# Fitting a nanobody to a helix and an exposed strand

The site on this DUF5615 domain-containing protein from an Acidimicrobiales bacterium poses a mixed chemical problem. A tryptophan-rich strand offers backbone hydrogen bonds and broad aromatic surfaces, while a nearby helix combines hydrophobic and charged side chains, and the surrounding loops carry aspartates.

Target sequence: MRLLIDEMHSPRVAEALRADGWDAVALAEDGTLRGSPDARLLAVAVEAGRTMVTEDNGDFLRLAHLSRSEGNAHCGIIITASTRFYRGSVAYPNNLIEALRRFLAAPPVDGDTWVWWLS

Starting nanobody: EVQLVESGGGLVQPGGSLRLSCAASGSISSFYLMAWYRQAPGKGRELVAGITYDDTTYYADSVKGRFTISRDNAKNTLYLQMNSLRPEDTAVYYCAFSDGQLVRLDNLDYWGQGTLVTVSS

Folding the sequences together gives this model.
Amino acid sequence: MRLLIDEMHSPRVAEALRADGWDAVALAEDGTLRGSPDARLLAVAVEAGRTMVTEDNGDFLRLAHLSRSEGNAHCGIIITASTRFYRGSVAYPNNLIEALRRFLAAPPVDGDTWVWWLS
Amino acid sequence: EVQLVESGGGLVQPGGSLRLSCAASGSISSFYLMAWYRQAPGKGRELVAGITYDDTTYYADSVKGRFTISRDNAKNTLYLQMNSLRPEDTAVYYCAFSDGQLVRLDNLDYWGQGTLVTVSS
Repeated sequence: MRLLIDEMHSPRVAEALRADGWDAVALAEDGTLRGSPDARLLAVAVEAGRTMVTEDNGDFLRLAHLSRSEGNAHCGIIITASTRFYRGSVAYPNNLIEALRRFLAAPPVDGDTWVWWLS
Repeated sequence: EVQLVESGGGLVQPGGSLRLSCAASGSISSFYLMAWYRQAPGKGRELVAGITYDDTTYYADSVKGRFTISRDNAKNTLYLQMNSLRPEDTAVYYCAFSDGQLVRLDNLDYWGQGTLVTVSS
């Protein structure tokens, strides 16, 4: 599974996962995409064959549904709810890194066009 | 297993309002996504609005600003308040719930039988 991590998350997340041997890229590492609308970011993830890792932004689920109704698949979306992975917490980003490690080690998903609330 | 029963559909004039209810046979407080879908004649089923376990709400562009999704966990009921109704809102409306962390937006886990909304002069 190949990840694309939303620019709102610490670059340490992608770095830690790559150190483990996972294929993970952070949008923050590509300055040309900074500030892009959620629709563009989802399209980038689909074009790259990557699962999107993002906060519980209401627009991503709406856009994923709209894309699917037009016959377009996506490579999965992982929701990192801010109530669970608060970026101002001393536990962040280590709590997110550990949750993603557990997910990647035994993904509870198959195929495409799924949405998963990370815990 | 939960059973879902929609109510509140009917005939209404353009610009009117309706409130749909979805009564669940059990607790709704732990469902990850609760949503309203609709299917107009000759069209596919589309997501209208959704609400997550943490009360984050989602709306289709065509209804944003006119429809409001809400829930009452004490009554195990999901609602859709529909204001400023238009003829293109005419459809069978379905509530649907997902009980797990995995959601497939084109096929949730539990579905009601639907309630017809007709917007016509």

All structures and outcomes here are computed, and none has been confirmed by experiment. Residues are numbered sequentially along each chain, without an antibody numbering scheme.

In the starting model, the binder's CDR3 pairs with the target strand, backbone to backbone, at Val115 and Trp117. Binder Tyr58 and Leu105 lie against the helix, and binder Asp61 and Asp106 form salt bridges with target Arg62 and Arg68, respectively.

## Round 1: threonine 56 to lysine, glutamine 101 to tryptophan

Once lysine 56 and tryptophan 101 enter the binder, the predicted interaction weakens sharply. Thr56 in CDR2 has no steady partner, whereas Gln101 in CDR3 rests on target Trp116 and hydrogen-bonds to Trp117 and Ser119. The variant cannot be placed reliably, so neither substitution can be singled out, and the starting design stays.

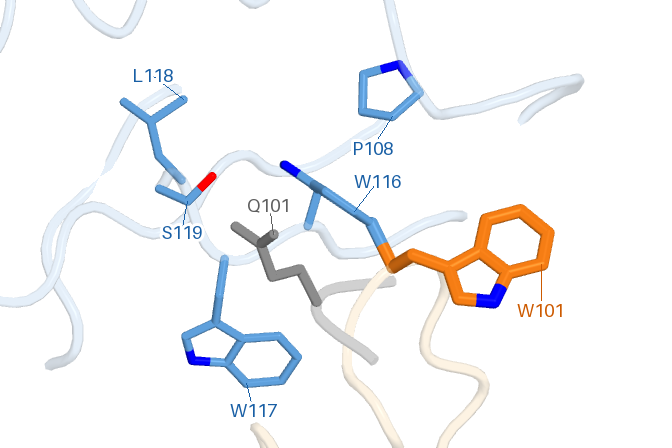
Glutamine 101 to tryptophan near target Trp116, Trp117 and Ser119, with the old side chain gray, the new one orange and target residues blue. These views use one predicted model apiece and draw its polar contacts as dashes; the text goes by what most predictions agree on, which may be fewer bonds.

## Round 2: leucine 102 to arginine

If leucine 102 becomes arginine, binding is likely to be far poorer. This CDR3 leucine lies against target Trp114 and Trp116. The variant yields no trustworthy arrangement, but a charge may be hard to accommodate on that aromatic surface.

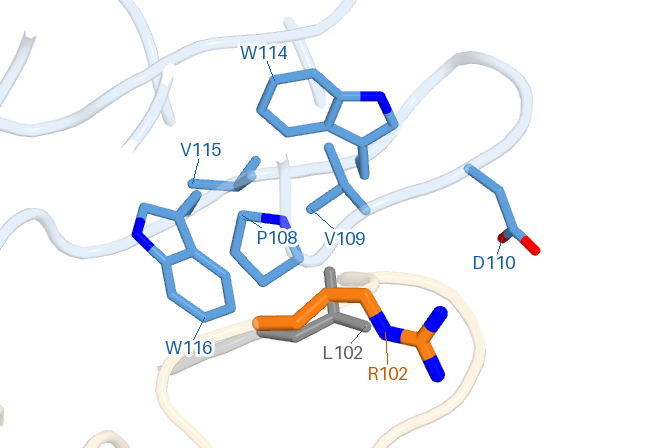
Leucine 102 to arginine beside target Trp114 and Trp116.

## Round 3: aspartate 54 to glutamate

With aspartate 54 changed to glutamate, the binder is predicted to grip better. The CDR2 aspartate only grazes target Ala81 and Thr83. Glutamate lies against target Asp56, Ala81 and Ser82 and hydrogen-bonds to the backbone of Ser82 and Thr83, while binder Thr52 and Thr56 also engage target Asp56. The extra methylene seems to provide enough reach to outweigh approaching a like charge. Glu54 is carried forward.

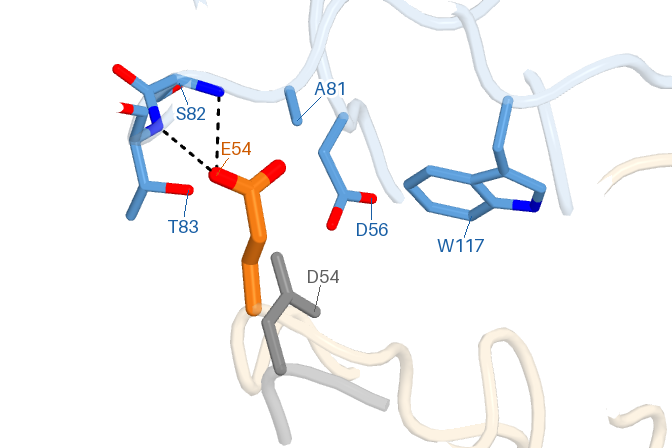
Aspartate 54 to glutamate among target Asp56, Ala81, Ser82 and Thr83.

## Round 4: threonine 52 to valine, tyrosine 58 to phenylalanine

Following the changes to valine 52 and phenylalanine 58, predicted binding is reduced. Each removes a hydroxyl from CDR2. Valine touches target Leu61 and Trp117 but gives up threonine's hydrogen bond to target Asp56. Phenylalanine stays on the helix but loses contact with target His65, including a hydrogen bond. Either loss could matter, and the pair is set aside.

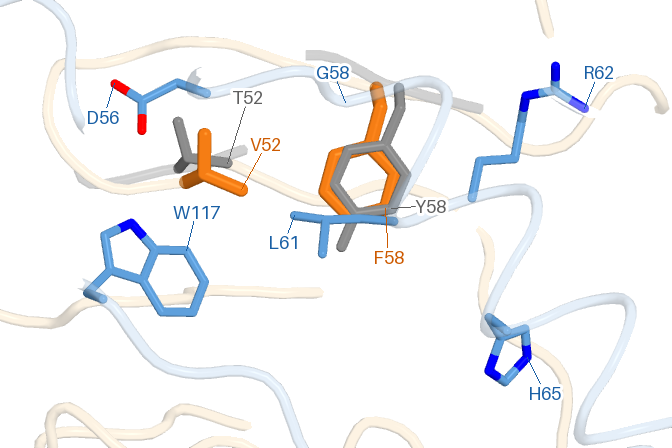
Threonine 52 to valine and tyrosine 58 to phenylalanine near target Asp56, Leu61 and His65.

## Round 5: tyrosine 58 to phenylalanine, leucine 105 to valine

Once phenylalanine 58 and valine 105 are introduced, the modelled interaction strengthens. The ring covers target Gly58, Leu61, Arg62 and His65 without tyrosine's hydrogen bond. In CDR3, the shorter valine keeps target Ala64 and His65 and exchanges Val115 for Arg68. Both substitutions are kept, though their contributions cannot be separated. The tyrosine hydroxyl appears dispensable, which casts suspicion on valine 52 in the previous round.

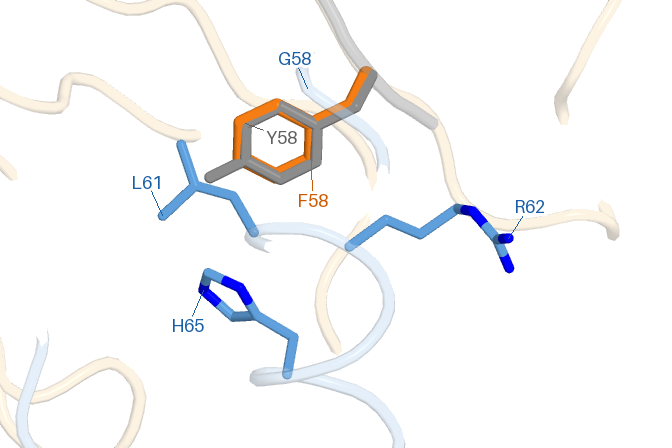
Tyrosine 58 to phenylalanine against target Gly58, Leu61, Arg62 and His65.

## Round 6: threonine 52 to lysine, phenylalanine 58 to serine

If the binder takes lysine 52 and serine 58, binding is expected to be much poorer than for the best design so far. No dependable complex emerges. Serine presumably cannot replace the ring's coverage of the helix, and lysine may be too long for threonine's place by target Asp56 and Trp117.

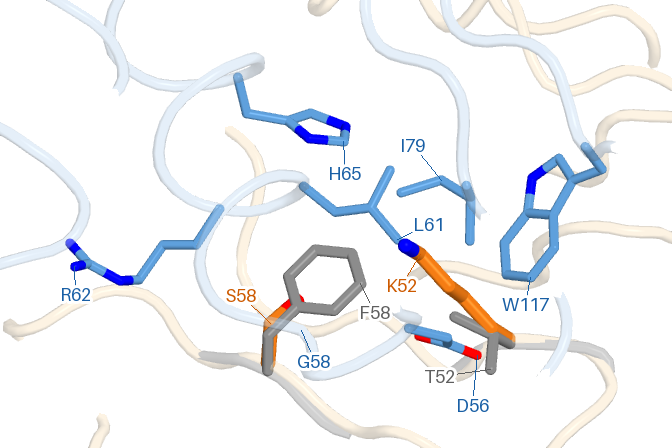
Threonine 52 to lysine and phenylalanine 58 to serine, laid onto the earlier design's pose near target Asp56, Leu61 and Trp117.

## Round 7: glutamine 101 to tyrosine, valine 105 to asparagine

With tyrosine 101 and asparagine 105, the predicted grip is far worse. Tyrosine preserves backbone pairing with target Trp117 but loses glutamine's side-chain hydrogen bonds to that residue's backbone and to target Ser119. Asparagine gives up valine's packing on target Ala64 and His65 and only brushes Arg68. The loss may therefore come from strand, helix or both.

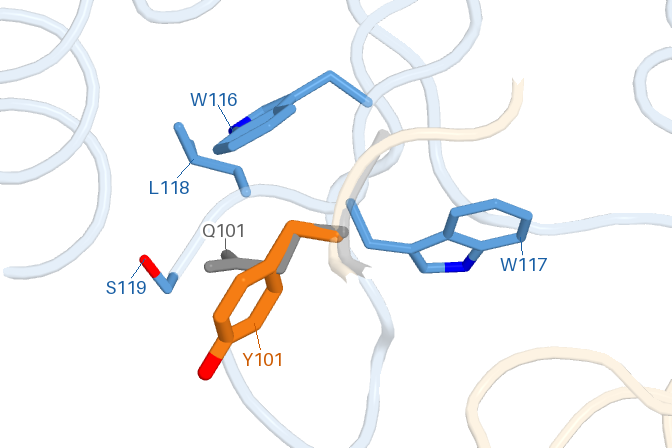
Glutamine 101 to tyrosine beside target Trp116, Trp117 and Ser119.

## Round 8: tyrosine 32 to leucine, valine 103 to glutamate

Following substitution with leucine 32 and glutamate 103, computed binding is reduced. Leucine in CDR1 still touches target Trp117. Glutamate retains the backbone pairing with target Val115 and adds hydrogen bonds to His65 and Trp117, but binder Tyr37 and Thr52 lose theirs to the target. Stripping water from a carboxylate may cost more than the new bonds repay, although the leucine could also contribute.

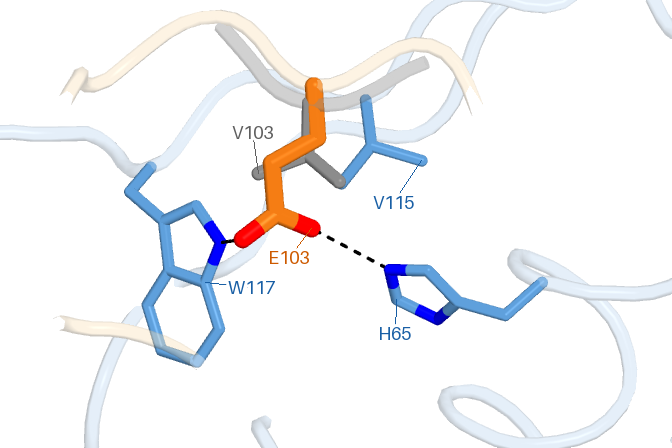
Valine 103 to glutamate among target His65, Val115 and Trp117.

## Round 9: glutamine 101 to aspartate

Once aspartate replaces glutamine 101, the predicted interaction weakens. Backbone pairing survives, but the side-chain hydrogen bonds to target Trp117 and Ser119 disappear. Aspartate is shorter and has no amide to donate a hydrogen bond, so this lone substitution suggests that glutamine's reach and donor group matter.

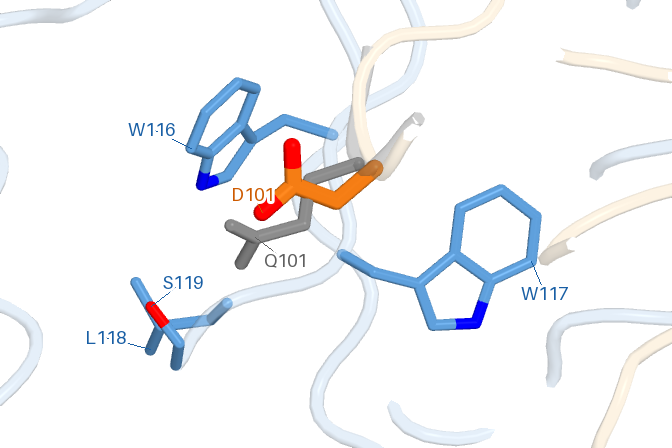
Glutamine 101 to aspartate near target Trp116, Trp117 and Ser119.

## Round 10: tyrosine 53 to alanine

If tyrosine 53 is cut back to alanine, predicted binding is comparable. The CDR2 ring leans on target Trp117, and alanine finds no lasting contact. That packing seems expendable, perhaps because other binder residues also cover the tryptophan. With nothing gained, Tyr53 stays.

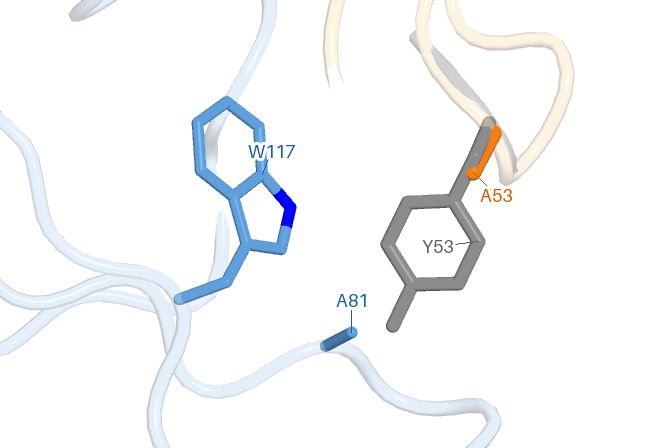
Tyrosine 53 to alanine beside target Ala81 and Trp117.

## Round 11: threonine 56 to isoleucine, valine 103 to isoleucine

With isoleucine at both 56 and 103, the binder is predicted to grip better. Position 56 trades hydrogen bonds with target Asp56 for packing on Leu61. Position 103 keeps its backbone pairing with target Val115 and now touches Trp117. Elsewhere, binder Leu33 meets target His65, and framework Tyr37 and Arg45 form new hydrogen bonds to the target's helical region. Better hydrophobic coverage is a plausible cause, though neither substitution is tested alone. Both join the best design so far.

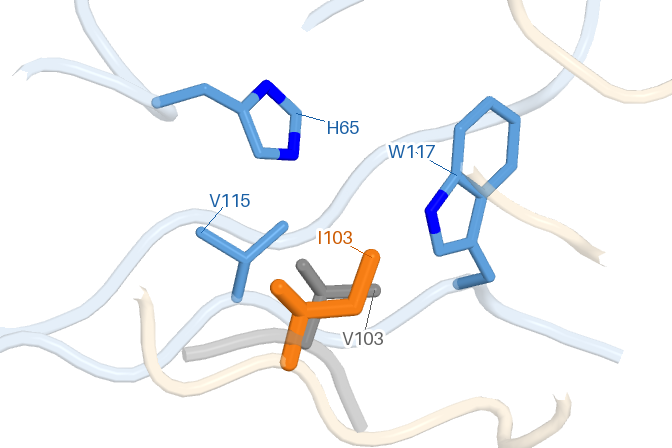
Valine 103 to isoleucine among target His65, Val115 and Trp117.

## Round 12: tyrosine 32 to valine, glutamate 54 to tyrosine

Following the changes to valine 32 and tyrosine 54, predicted binding is essentially unaltered. Valine maintains contact with target Trp117. Tyrosine loses glutamate's hydrogen bond to target Thr83, but removes the like charge near Asp56 and spreads over Ala81, Thr83 and Trp117. These effects may cancel, and neither substitution is kept.

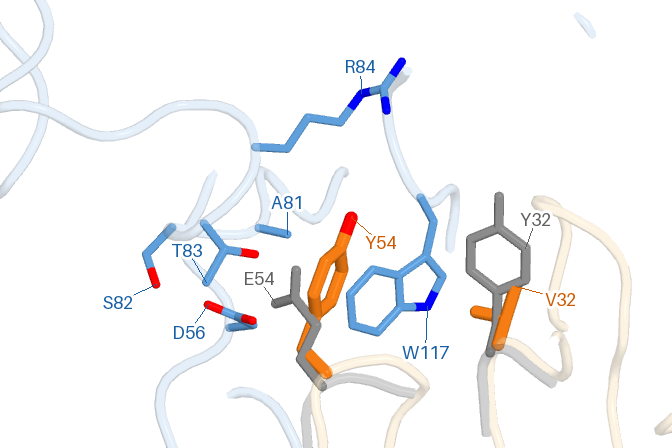
Tyrosine 32 to valine and glutamate 54 to tyrosine near target Ala81, Thr83 and Trp117.

## Round 13: isoleucine 103 to valine, valine 105 to leucine

Once valine 103 and leucine 105 are restored, the modelled interaction weakens greatly. Local contacts do not explain this: position 103 keeps its partners, and leucine touches target Ala64 and Val115 as well as His65. Binder Leu33, Tyr37 and Arg45 do lose their recently gained contacts, so the longer leucine may change how the nanobody sits on the helix.

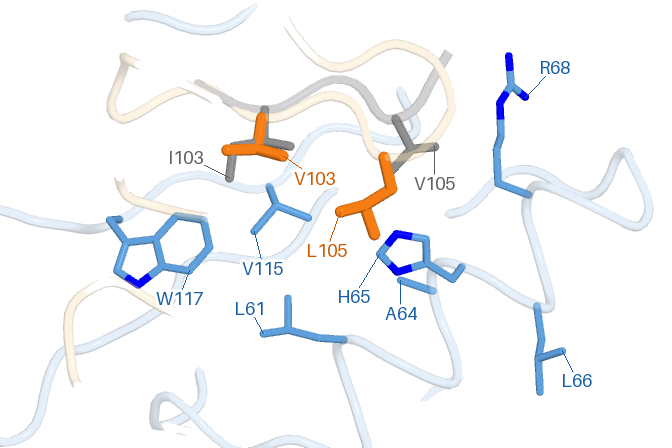
Isoleucine 103 to valine and valine 105 to leucine near target Ala64, His65, Val115 and Trp117.

## Round 14: tyrosine 32 to isoleucine, phenylalanine 58 to tyrosine

If isoleucine 32 and tyrosine 58 are introduced, binding is expected to be far poorer. Isoleucine still meets target Trp117, and tyrosine regains its hydrogen bond to target His65. Yet binder Leu33, Tyr37 and Arg45 again lose those same contacts. The hydroxyl may favor a different seating on the helix, although an effect of position 32 cannot be excluded.

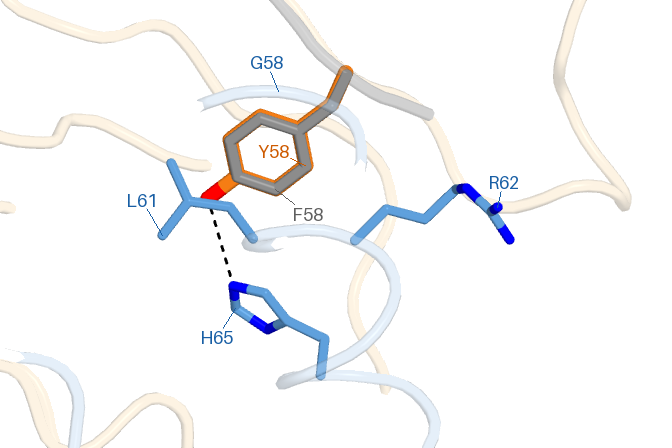
Phenylalanine 58 to tyrosine against target Gly58, Leu61, Arg62 and His65.

## Round 15: glutamine 101 to tryptophan

With glutamine 101 changed to tryptophan on its own, the predicted grip is worse. Packing against target Trp116 and Trp117 persists, as does backbone pairing, but glutamine's side-chain hydrogen bonds are gone. Tyrosine and aspartate lose the same bonds, and aromatic bulk apparently cannot compensate.

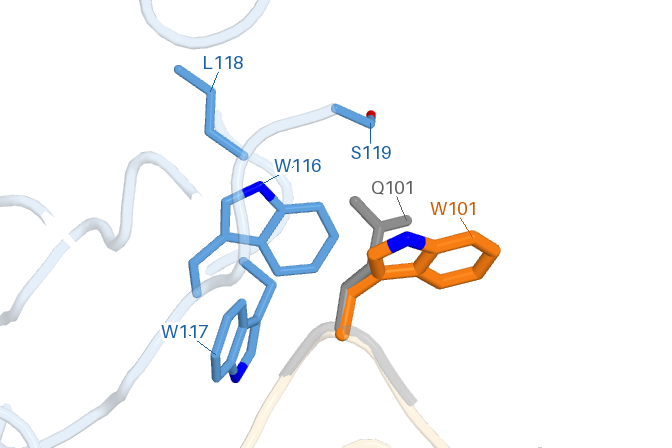
Glutamine 101 to tryptophan beside target Trp116, Trp117 and Ser119.

## Round 16: glutamate 54 to tyrosine, leucine 102 to methionine

Following substitution with tyrosine 54 and methionine 102, computed binding is about the same. Tyrosine exchanges the hydrogen bond to target Thr83 for packing on Ala81 and Trp117. Where leucine touches only target Trp116, flexible methionine also reaches Val109 and Trp114. Binder Tyr53 and Gln101 lose packing on target Trp117, possibly offsetting those gains, and neither substitution is kept.

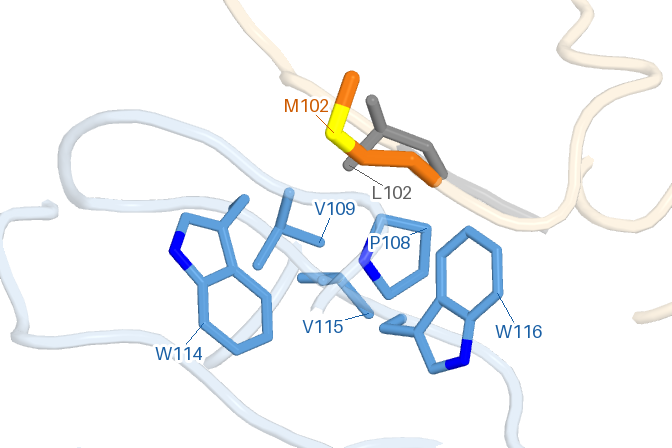
Leucine 102 to methionine among target Val109, Trp114 and Trp116.

## What this target wants from a binder

The best design overall comes from round 11 and is predicted to bind far better than the start. It carries aspartate 54 to glutamate, threonine 56 to isoleucine, tyrosine 58 to phenylalanine, valine 103 to isoleucine and leucine 105 to valine.

Final nanobody: EVQLVESGGGLVQPGGSLRLSCAASGSISSFYLMAWYRQAPGKGRELVAGITYEDITFYADSVKGRFTISRDNAKNTLYLQMNSLRPEDTAVYYCAFSDGQLIRVDNLDYWGQGTLVTVSS

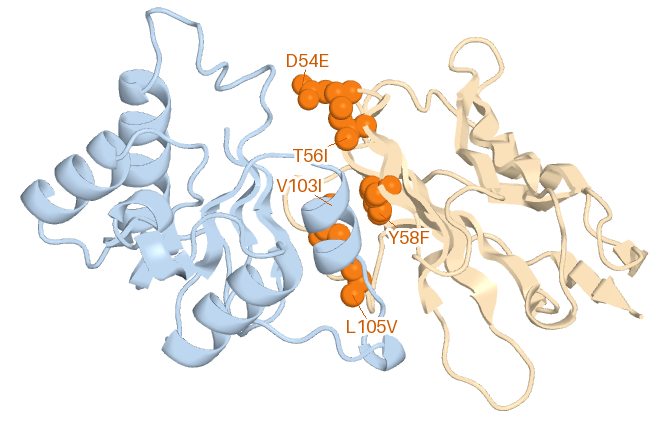
The whole final complex, with the target pale blue, the binder pale orange and side chains that differ from the start as orange spheres.

Along the target strand, the predictions favor backbone pairing through binder positions 101 and 103. Glutamine suits 101, where its amide adds hydrogen bonds. Hydrophobic side chains suit the neighboring positions facing the target's tryptophans: leucine or methionine at 102, and isoleucine at 103.

Against the helix, they favor nonpolar binder residues, namely Ile56, Phe58 and a compact Val105, although each comes from a paired substitution. Binder position 54 appears to need reach, with glutamate preferred over aspartate and tyrosine tolerated, while the ring at 53 seems optional. Binder Asp61, Arg104 and Asp106 form salt bridges with target Arg62, Asp110 and Arg68, but their importance is untested.

The predictions disfavor the charged residues tried at binder positions 101 to 103, aromatic replacements for Gln101, and the pairs that replace Thr52 or put polar side chains at 58 or 105. An added hydrogen bond or contact is no guarantee of better predicted binding, particularly when the framework loses its contacts around target His65.